The binding site on this bacterial YbaK/aminoacyl-tRNA synthetase-associated domain-containing protein posed a problem of mixed chemistry. Hydrophobic side chains lay among charged residues and loops with exposed backbone groups, so a binder had to cover the nonpolar surface while compensating any polar group that it cut off from water.

Target sequence: MTKNNYQTGDDIYSILHSLNIPFVEYTHPPLHTAEEAIPYSKHIKGGKSKNLFLRNRKGNHHYLVIIEHTKMIDLKKLTQTLNETPLSFASPERLMKYLDITPGSVTPLGLINDINKEVQVIIDDDLLLHEYLSYHPNINTATLELRKDDFVKFLQWSGQKMYSIDLSTYQVK

The starting design, a 64-residue minibinder: GYTITIKIQEFPFDGDDGKRYRLYDIIITIIDPNGDIYELTFLYYRADDDPELKFAFFPVFSKR

The predicted pose of the binder on its target:
């Protein structure tokens, strides 16, 4: 039956276990530079993403945009497609308030901390083509590799409004 | 020879603390003599008026 493991303070490992989501964990030192990251990143085969935490100018809407790490976002096009007031990156204070994360640790697995479901999720369609994806488990000393379908299962369980986006056309669904 | 290209996109934004920040989205592409392609990506940002207040996200390396 339903577990009430989404309460404030639950760690991501406990939640993934309760959802029956298997993963491979890679531990590493904090990775702050390319030189530090390369030896570890080259062995982790799950698809890699950039996790962009945005706000609208009015300050009442927040988005976690999850895209292939080799892509760049056009905020003007995204603003237009979402019919939003101009989007910009959110401050460290807003990261902490909505996701309980410092800037160096932004990850979709931090959505467990968005208790009030105030963050909207936009995911790059091309990430959904990978068999595996990799994300930090809310600490910068580990990386989890999990099946893409299990990552989608986690996002659906987390309960935020979720859209996918085609970054060649900026069509959102 | 090696070919190295660097793409940088920057995003100025205002923090709730009254400071102005700038985020850099950086992609470095290296093509080695065999034609293999390597991509290094990371996000980096700092306060404009305090160069020591800076952060880097997830430097990520991939081949192909």
């Amino acid at each position: 039956m339903t577990k009430n493991n989404y309460q404030t303070g639950d760690d991501i490992y406990s939640i993934l276990h309760s959802l029956n989501i298997p993963f491979v964990e890679y531990t590493h030192p904090p990775l702050h530079t390319a030189e530090e990251a390369i030896p570890y990143s080259k062995h982790i085969k799950g698809g890699k993403s950039k996790n962009l935490f945005l706000r609208n100018r009015k300050g009442n809407h927040h988005y976690l945009v999850i895209i292939e790490h080799t892509k760049m976002i056009d905020l003007k096009k995204l603003t237009q497609t979402l019919n939003e007031t101009p989007l910009s990156f959110a401050s460290p204070e807003r990261l902490m308030k909505y996701l309980d994360i410092t800037p160096g640790s932004v990850t979709p697995l931090g959505l467990i901390n968005d208790i009030n479901k105030e963050v909207q999720v936009i995911i790059d369609d091309d990430l959904l083509l990978h068999e595996y994806l990799s994300y930090h488990p809310n600490i910068n000393t580990a990386t989890l590799e999990l099946r893409k379908d299990d990552f989608v299962k986690f996002l659906q369980w987390s309960g935020q409004k979720m859209y996918s986006i085609d970054l060649s056309t900026y069509q959102v669904k | 020879g090696y070919t190295i290209t660097i793409k940088i996109q920057e995003f100025p934004f205002d923090g709730d603390d009254g400071k102005r920040y700038r985020l850099y989205d950086i992609i470095i592409t290296i093509i080695d003599p065999n034609g293999d392609i390597y991509e290094l990506t990371f996000l980096y940002y700092r306060a404009d008026d305090d160069p020591e207040l800076k952060f880097a996200f997830f430097p990520v390396f991939s081949k192909r």

All structures and effects on binding described here came from computation, not experiment. Each mutant was made from, and compared with, the best design so far, called the parent.

## Mutant 1: D14N

D14N ranked about level with the starting design. Asp14, in the binder's first strand, only grazed target Arg55, and the neutral Asn made no lasting contact. The charge at this peripheral position appeared to matter little, and the parent was kept.

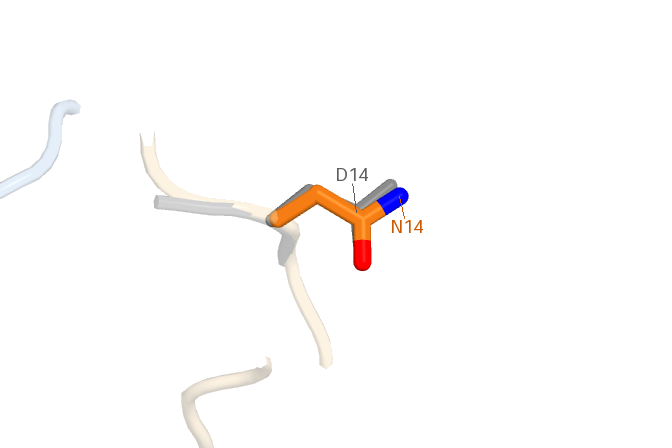
D14N, with the old side chain gray and the new one orange; target residues, blue in other close-ups, were too distant to draw. In every panel, a dashed line is a polar contact in that particular model; only those that persist from model to model count as bonds in the text.

## Mutant 2: F13D+L23A+D25P

F13D+L23A+D25P was computed to be highly unfavorable. In the parent, binder Phe13 and Leu23 rested against target Phe89, while binder Asp25 formed a salt bridge with target Lys50. The mutant could not be placed reliably on the target. Lost hydrophobic surface, a lost charge pair and a proline in the second strand were all plausible causes, but could not be separated.

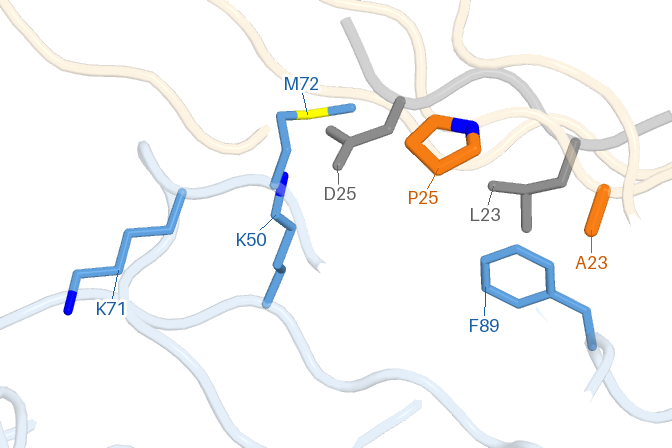
D25P and L23A, with target Lys50, Lys71, Met72 and Phe89.

## Mutant 3: F58S

F58S ranked higher and became the parent. Phe58, in a binder loop, had lain against target Ser105 and His136, whereas Ser only brushed target Leu31, Gly104, His136 and Asn140. Elsewhere, binder Thr41 gained contact with target Lys50 and a hydrogen bond to the backbone of target His69. The bulky ring may have suited this fairly polar spot poorly, keeping other parts of the binder from settling.

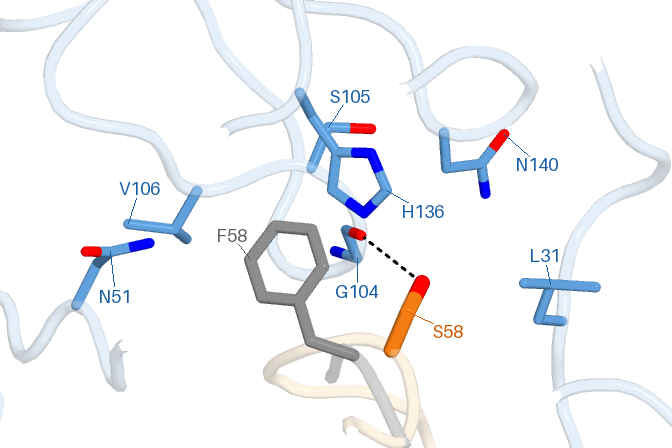
F58S amid target Leu31, Gly104, Ser105, His136 and Asn140.

## Mutant 4: F57Q

F57Q was expected to enhance affinity, and it was carried forward with F58S. In the parent's loop, Phe57 made only glancing contacts. Gln hydrogen-bonded to the backbone of target Ser49 and Asn51 and to the Asn51 side chain, although binder Thr41 lost its recent gains. An amide can both donate and accept hydrogen bonds, which probably let it satisfy polar groups that a phenyl ring could only cover.

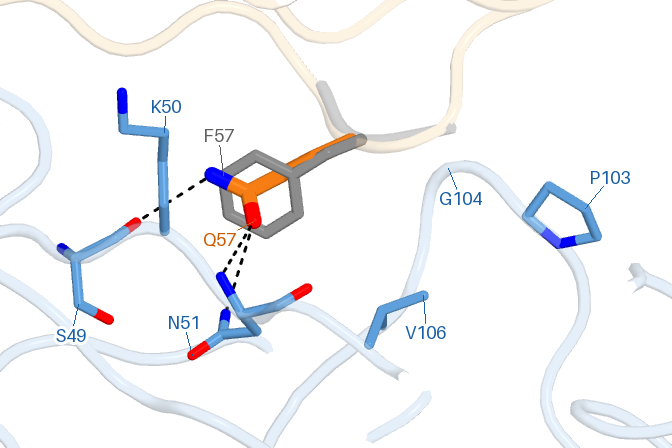
F57Q, with target Ser49, Lys50, Asn51 and Pro103.

## Mutant 5: K7R

The ranking hardly moved with K7R, which was not retained. Both side chains reached from the binder's first strand to target Met72, and Arg added a hydrogen bond to the backbone of target Thr70. Such a bond replaces one to water, so its net value may have been small.

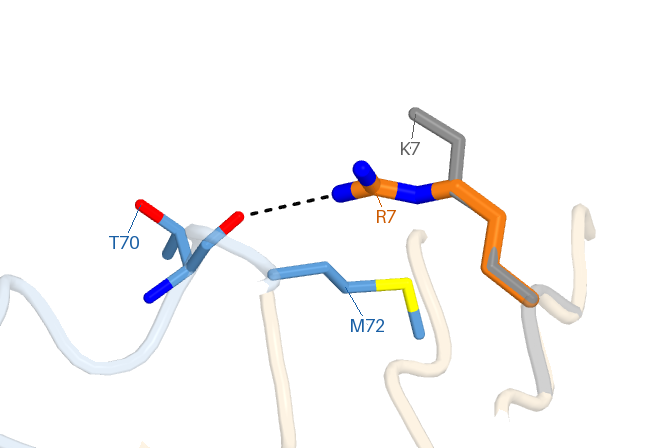
K7R beside target Thr70 and Met72.

## Mutant 6: I27F

I27F was computed to be roughly neutral, leaving the parent in place. Ile27, in the binder's second strand, touched target Thr70 and Met72, but Phe kept only Thr70. Binder Lys7 also lost its hold on Met72, while binder Thr41 regained its interactions with target Lys50 and the His69 backbone. The gains and losses may have cancelled.

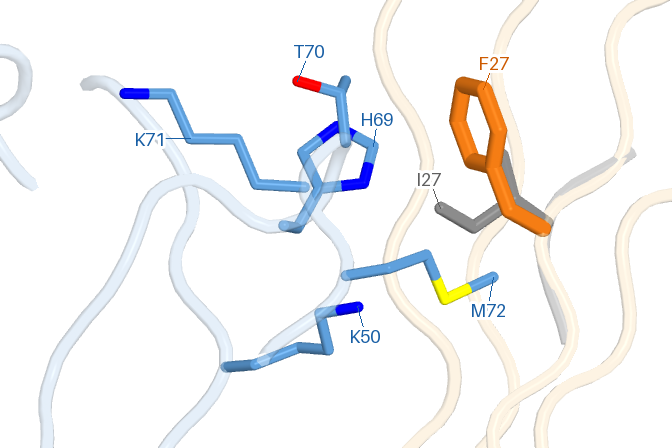
I27F, with target Lys50, His69, Thr70 and Met72.

## Mutant 7: I27P

No appreciable change in affinity was expected from I27P, and Ile stayed. Pro preserved the contacts with target Thr70 and Met72. Proline often disrupts strands because it lacks a backbone NH, but this position seemed to accept nonpolar residues of very different shapes.

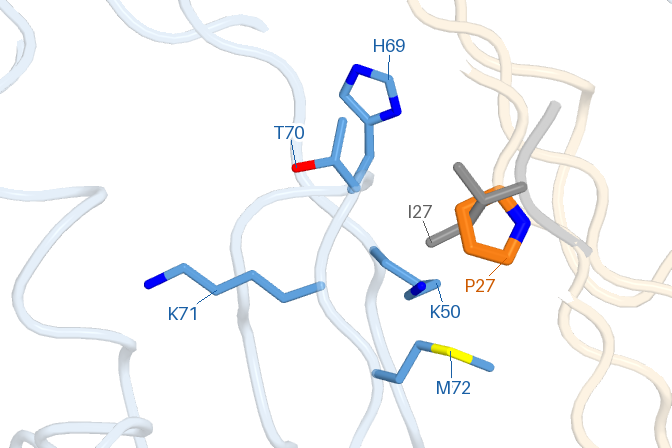
I27P near target Thr70, Lys71 and Met72.

## Mutant 8: D17R+F42Y+P59M

D17R+F42Y+P59M ranked lower than the parent. Binder Arg17 removed a like-charge pairing with target Glu93 but found no stable partner. In the binder's third strand, Tyr42 gave up the packing of Phe against target Ala34, while Met59 in the loop touched target Thr33, Ala34 and Ala37 instead of His32 and Thr33. Binder Asp16 also lost its hydrogen bond to target Ser91. No single mutation could be blamed.

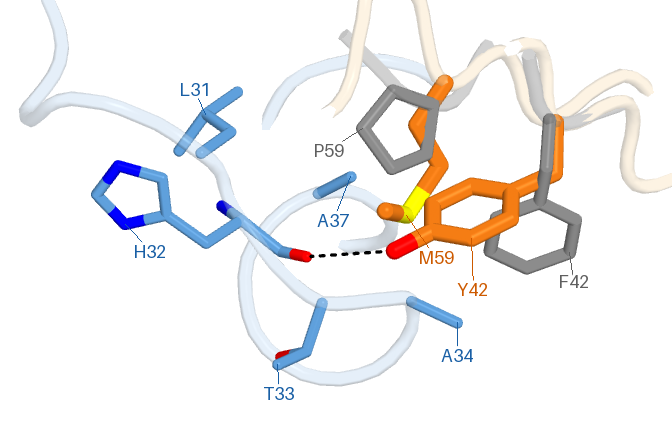
P59M and F42Y, with target His32, Thr33, Ala34 and Ala37.

## Mutant 9: F11Y+F42L+F55P

F11Y+F42L+F55P was computed to be favorable, and all three mutations passed into the parent. Tyr11, in the binder's first strand, kept the ring contacts with target Ile73, Leu75 and Phe89 and added a hydrogen bond to the Ile73 backbone, as binder Gln9 lost its own. Binder Leu42 still met target Ala34. Binder Pro55 stayed against target His32 but lacked the backbone hydrogen bond that Phe had made with target Gly104.

Nearby, binder Ser58 gained a hydrogen bond to the backbone of target Leu31, and binder Gln57 lost its bond to the target's Asn51 side chain. The new hydroxyl or a stiffer loop could have helped, but the credit belonged to the set.

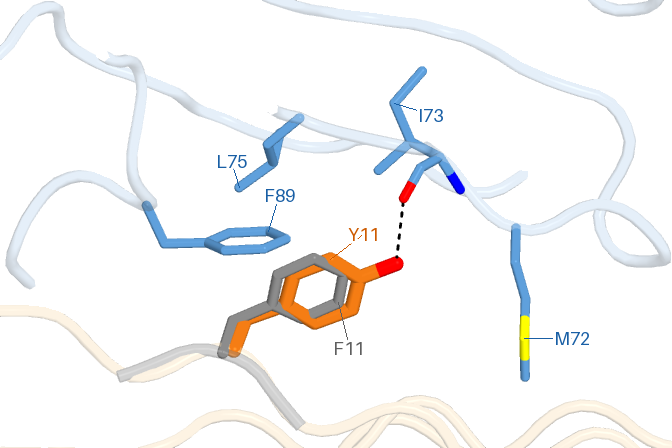
F11Y, with target Met72, Ile73, Leu75 and Phe89.

## Mutant 10: A56Y

A56Y ranked alongside the new parent and was not adopted. This binder loop residue kept its backbone hydrogen bond with target Gly104. Tyr also reached target Phe89 and Val106 and hydrogen-bonded to the backbone of target Asn51 and Phe53. The contacts did not explain why these additions brought no advantage.

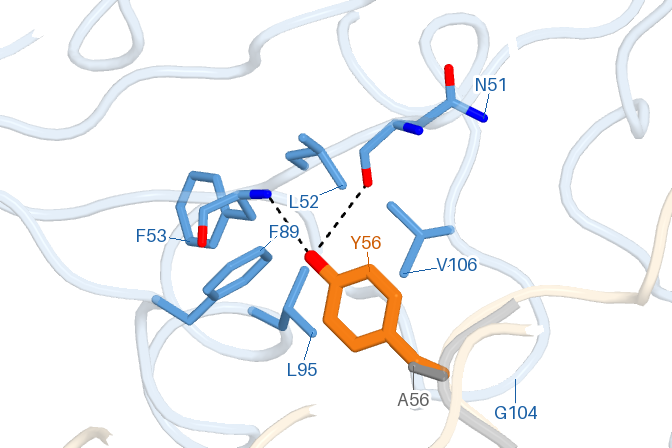
A56Y among target Asn51, Phe53, Phe89, Gly104 and Val106.

## Mutant 11: F13W+D14Y+L40F

F13W+D14Y+L40F was expected to reduce affinity sharply. Binder Trp13 still lay against target Phe89 and added a hydrogen bond to its backbone, binder Tyr14 merely skimmed target Arg55, and binder Phe40 kept the contacts of Leu with target Ala34 and Ile38. The losses lay elsewhere: binder Phe61 left target Ile38, and binder Ser58 lost its bond to target Leu31. The larger side chains may together have shifted the fit, though the contacts hardly accounted for so large a drop.

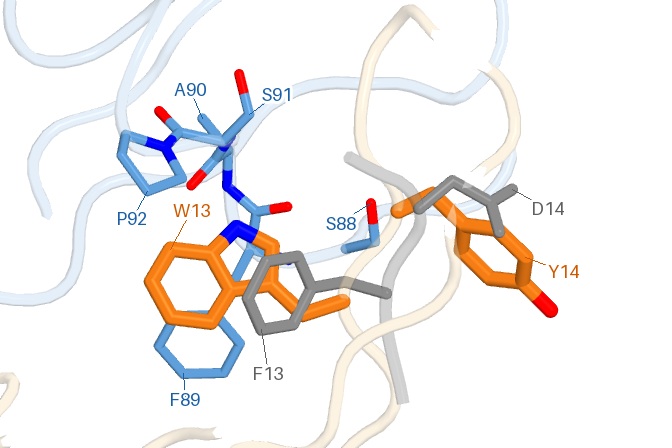
F13W and D14Y, with target Ser88, Phe89, Ala90 and Ser91.

## Mutant 12: F13Y+D16K+D25R

F13Y+D16K+D25R ranked far lower. In the parent, binder Phe13 touched target Phe89, binder Asp16 formed salt bridges with target Arg55 and Arg94, and binder Asp25 paired with target Lys50. The mutant's binding mode was too uncertain to interpret. Placing positive charges opposite these basic residues probably turned attraction into repulsion, although neither reversal was tested alone.

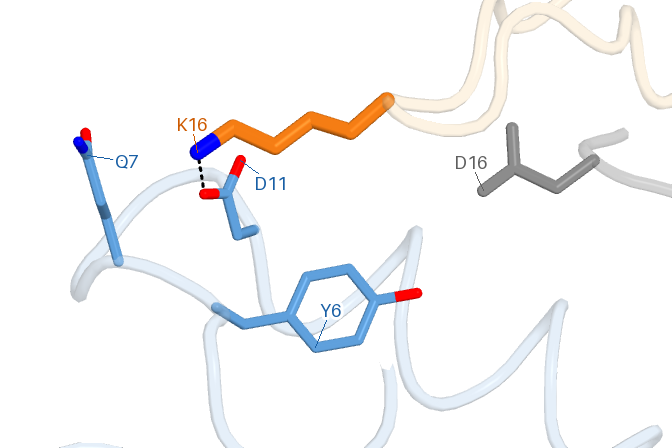
D16K, with the old binder laid onto the new pose and target Tyr6, Gln7 and Asp11 drawn.

## Mutant 13: F13Y

On its own, F13Y was computed to be unfavorable. Tyr packed against target Phe89 as Phe had, and the only contact lost was between binder Asp16 and target Glu93, so the cause was not evident. Perhaps the hydroxyl was partly shielded from water without gaining a partner. Unlike binder Tyr11, it made no hydrogen bond to the target.

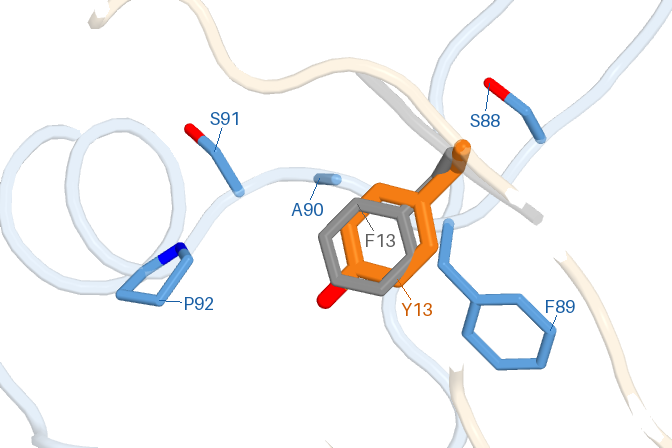
F13Y beside target Phe89, Ala90, Ser91 and Pro92.

## Mutant 14: D14T+E39D+F61Y

D14T+E39D+F61Y left the expected affinity essentially unchanged and was set aside. Binder Thr14 stayed at the margin, and binder Asp39 touched target Thr70 as Glu had. In the binder's fourth strand, Tyr61 preserved the packing against target Ile38 and Lys42, and its backbone still hydrogen-bonded to target Ser41 and Lys48.

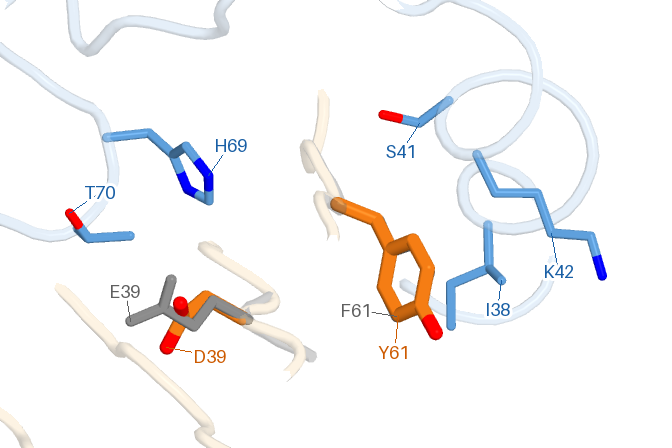
F61Y and E39D, with target Ile38, Ser41, Lys42, His69 and Thr70.

## Mutant 15: D25Y

Reduced affinity was expected for D25Y. Tyr spread over target Lys50, Lys71 and Met72 and hydrogen-bonded to the backbone of target His69 and Lys71, but the salt bridge to Lys50 was gone. Binder Gln57 and Ser58 also lost their bonds to the backbone of target Ser49 and Leu31, respectively. The broader contact apparently could not repay the lost charge pair and the disturbed loop.

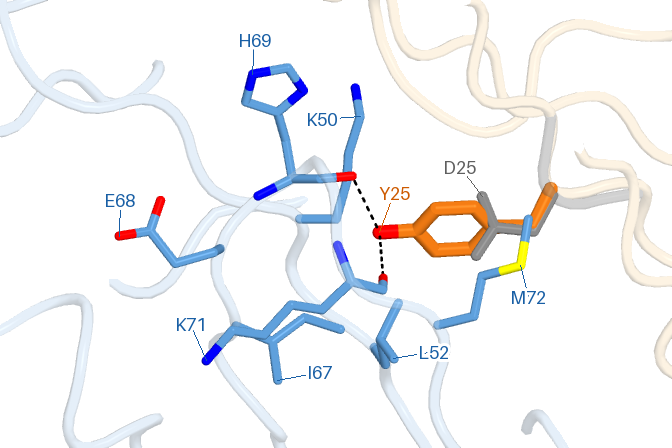
D25Y amid target Lys50, His69, Lys71 and Met72.

## Mutant 16: D25P+I27A+V60S

D25P+I27A+V60S ranked much lower than the parent. Binder Pro25 kept contact with target Met72 but not with target Lys50, which binder Leu43 also released. Binder Ala27 scarcely reached Met72, whereas binder Ser60 retained the contacts of Val with target Lys48 and His69. The result fitted a need for the Asp25 salt bridge, though strand distortion and thinner packing could have contributed.

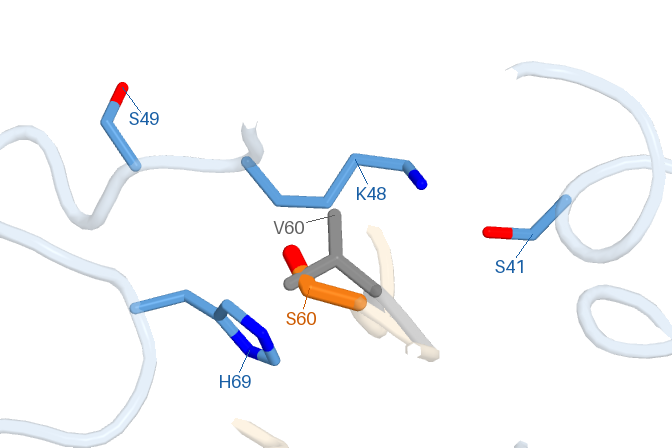
V60S, with target Ser41, Lys48, Ser49 and His69.

## Mutant 17: D17N

D17N was computed to be neither favorable nor unfavorable, so the parent stood. Asn removed the binder's negative charge at this position beside target Glu93 and made only faint contact with it. The repulsion may have been weak to begin with, as is common where water screens charges on a loop.

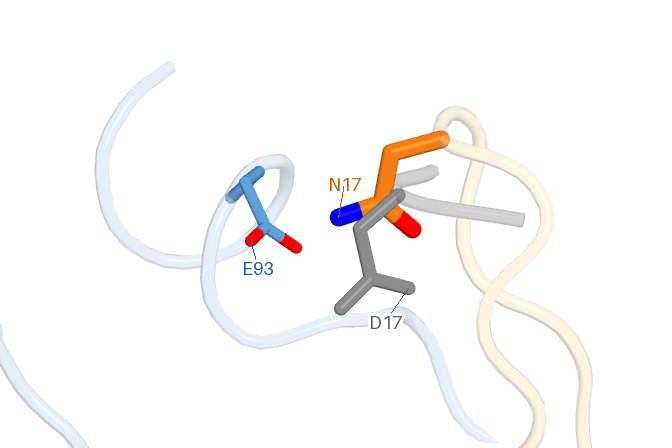
D17N next to target Glu93.

## Mutant 18: Y44F

Y44F ranked about the same as the parent and was not carried forward. Tyr44, in the binder's third strand, hydrogen-bonded to the backbone of target His32, while Phe only brushed that residue. Since the mutation removed just the hydroxyl, this bond probably contributed little.

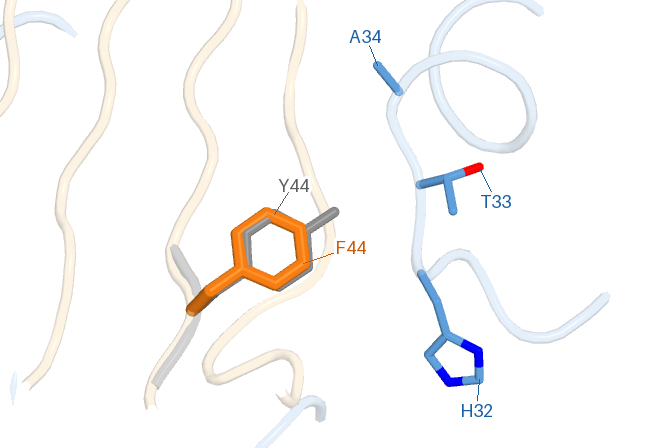
Y44F, with target His32, Thr33 and Ala34.

## What the predictions favored

The best design was mutant 9, which carried F11Y+F42L+F55P+F57Q+F58S. It ranked far higher than the starting design, and its interface was predicted with confidence.

Final sequence: GYTITIKIQEYPFDGDDGKRYRLYDIIITIIDPNGDIYELTLLYYRADDDPELKPAQSPVFSKR

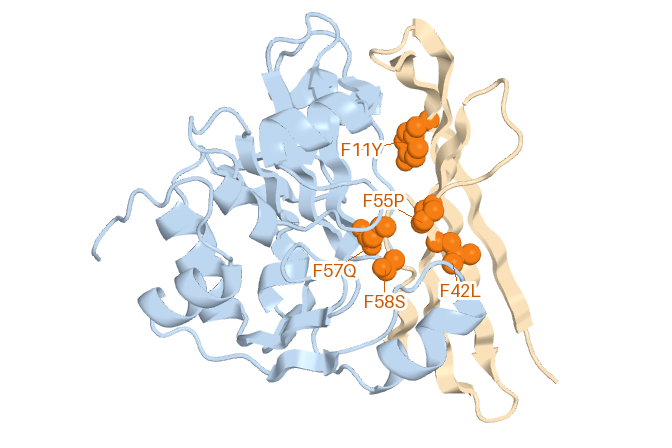
The final complex, with the target pale blue, the binder pale orange and the side chains that differ from the start as orange spheres.

The predictions favored acidic side chains opposite the target's basic ones: binder Asp25 against target Lys50 and, on less direct evidence, binder Asp16 against target Arg55 and Arg94. The hydrophobic patch around target Phe89 was covered by binder Tyr11, Phe13 and Leu23, with Phe preferred to Tyr at position 13. Binder Leu40, Leu42, Pro59 and Phe61 supplied nonpolar contacts to the target helix bearing Ala34 and Ile38. In the binder loop, polar Gln57 and small Ser58 each outranked Phe, and both hydrogen-bonded to target backbone in the final model.

The changes to avoid were replacing binder Asp25, adding a hydroxyl to binder Phe13, and the combinations that reversed the paired charges or enlarged positions 13, 14 and 40 together. Binder positions 7, 14, 17, 27, 44 and 56 tolerated the single mutations tried, without benefit. Extra contacts alone did not raise the ranking; the predictions favored side chains whose charge, polarity and size matched the surface they faced.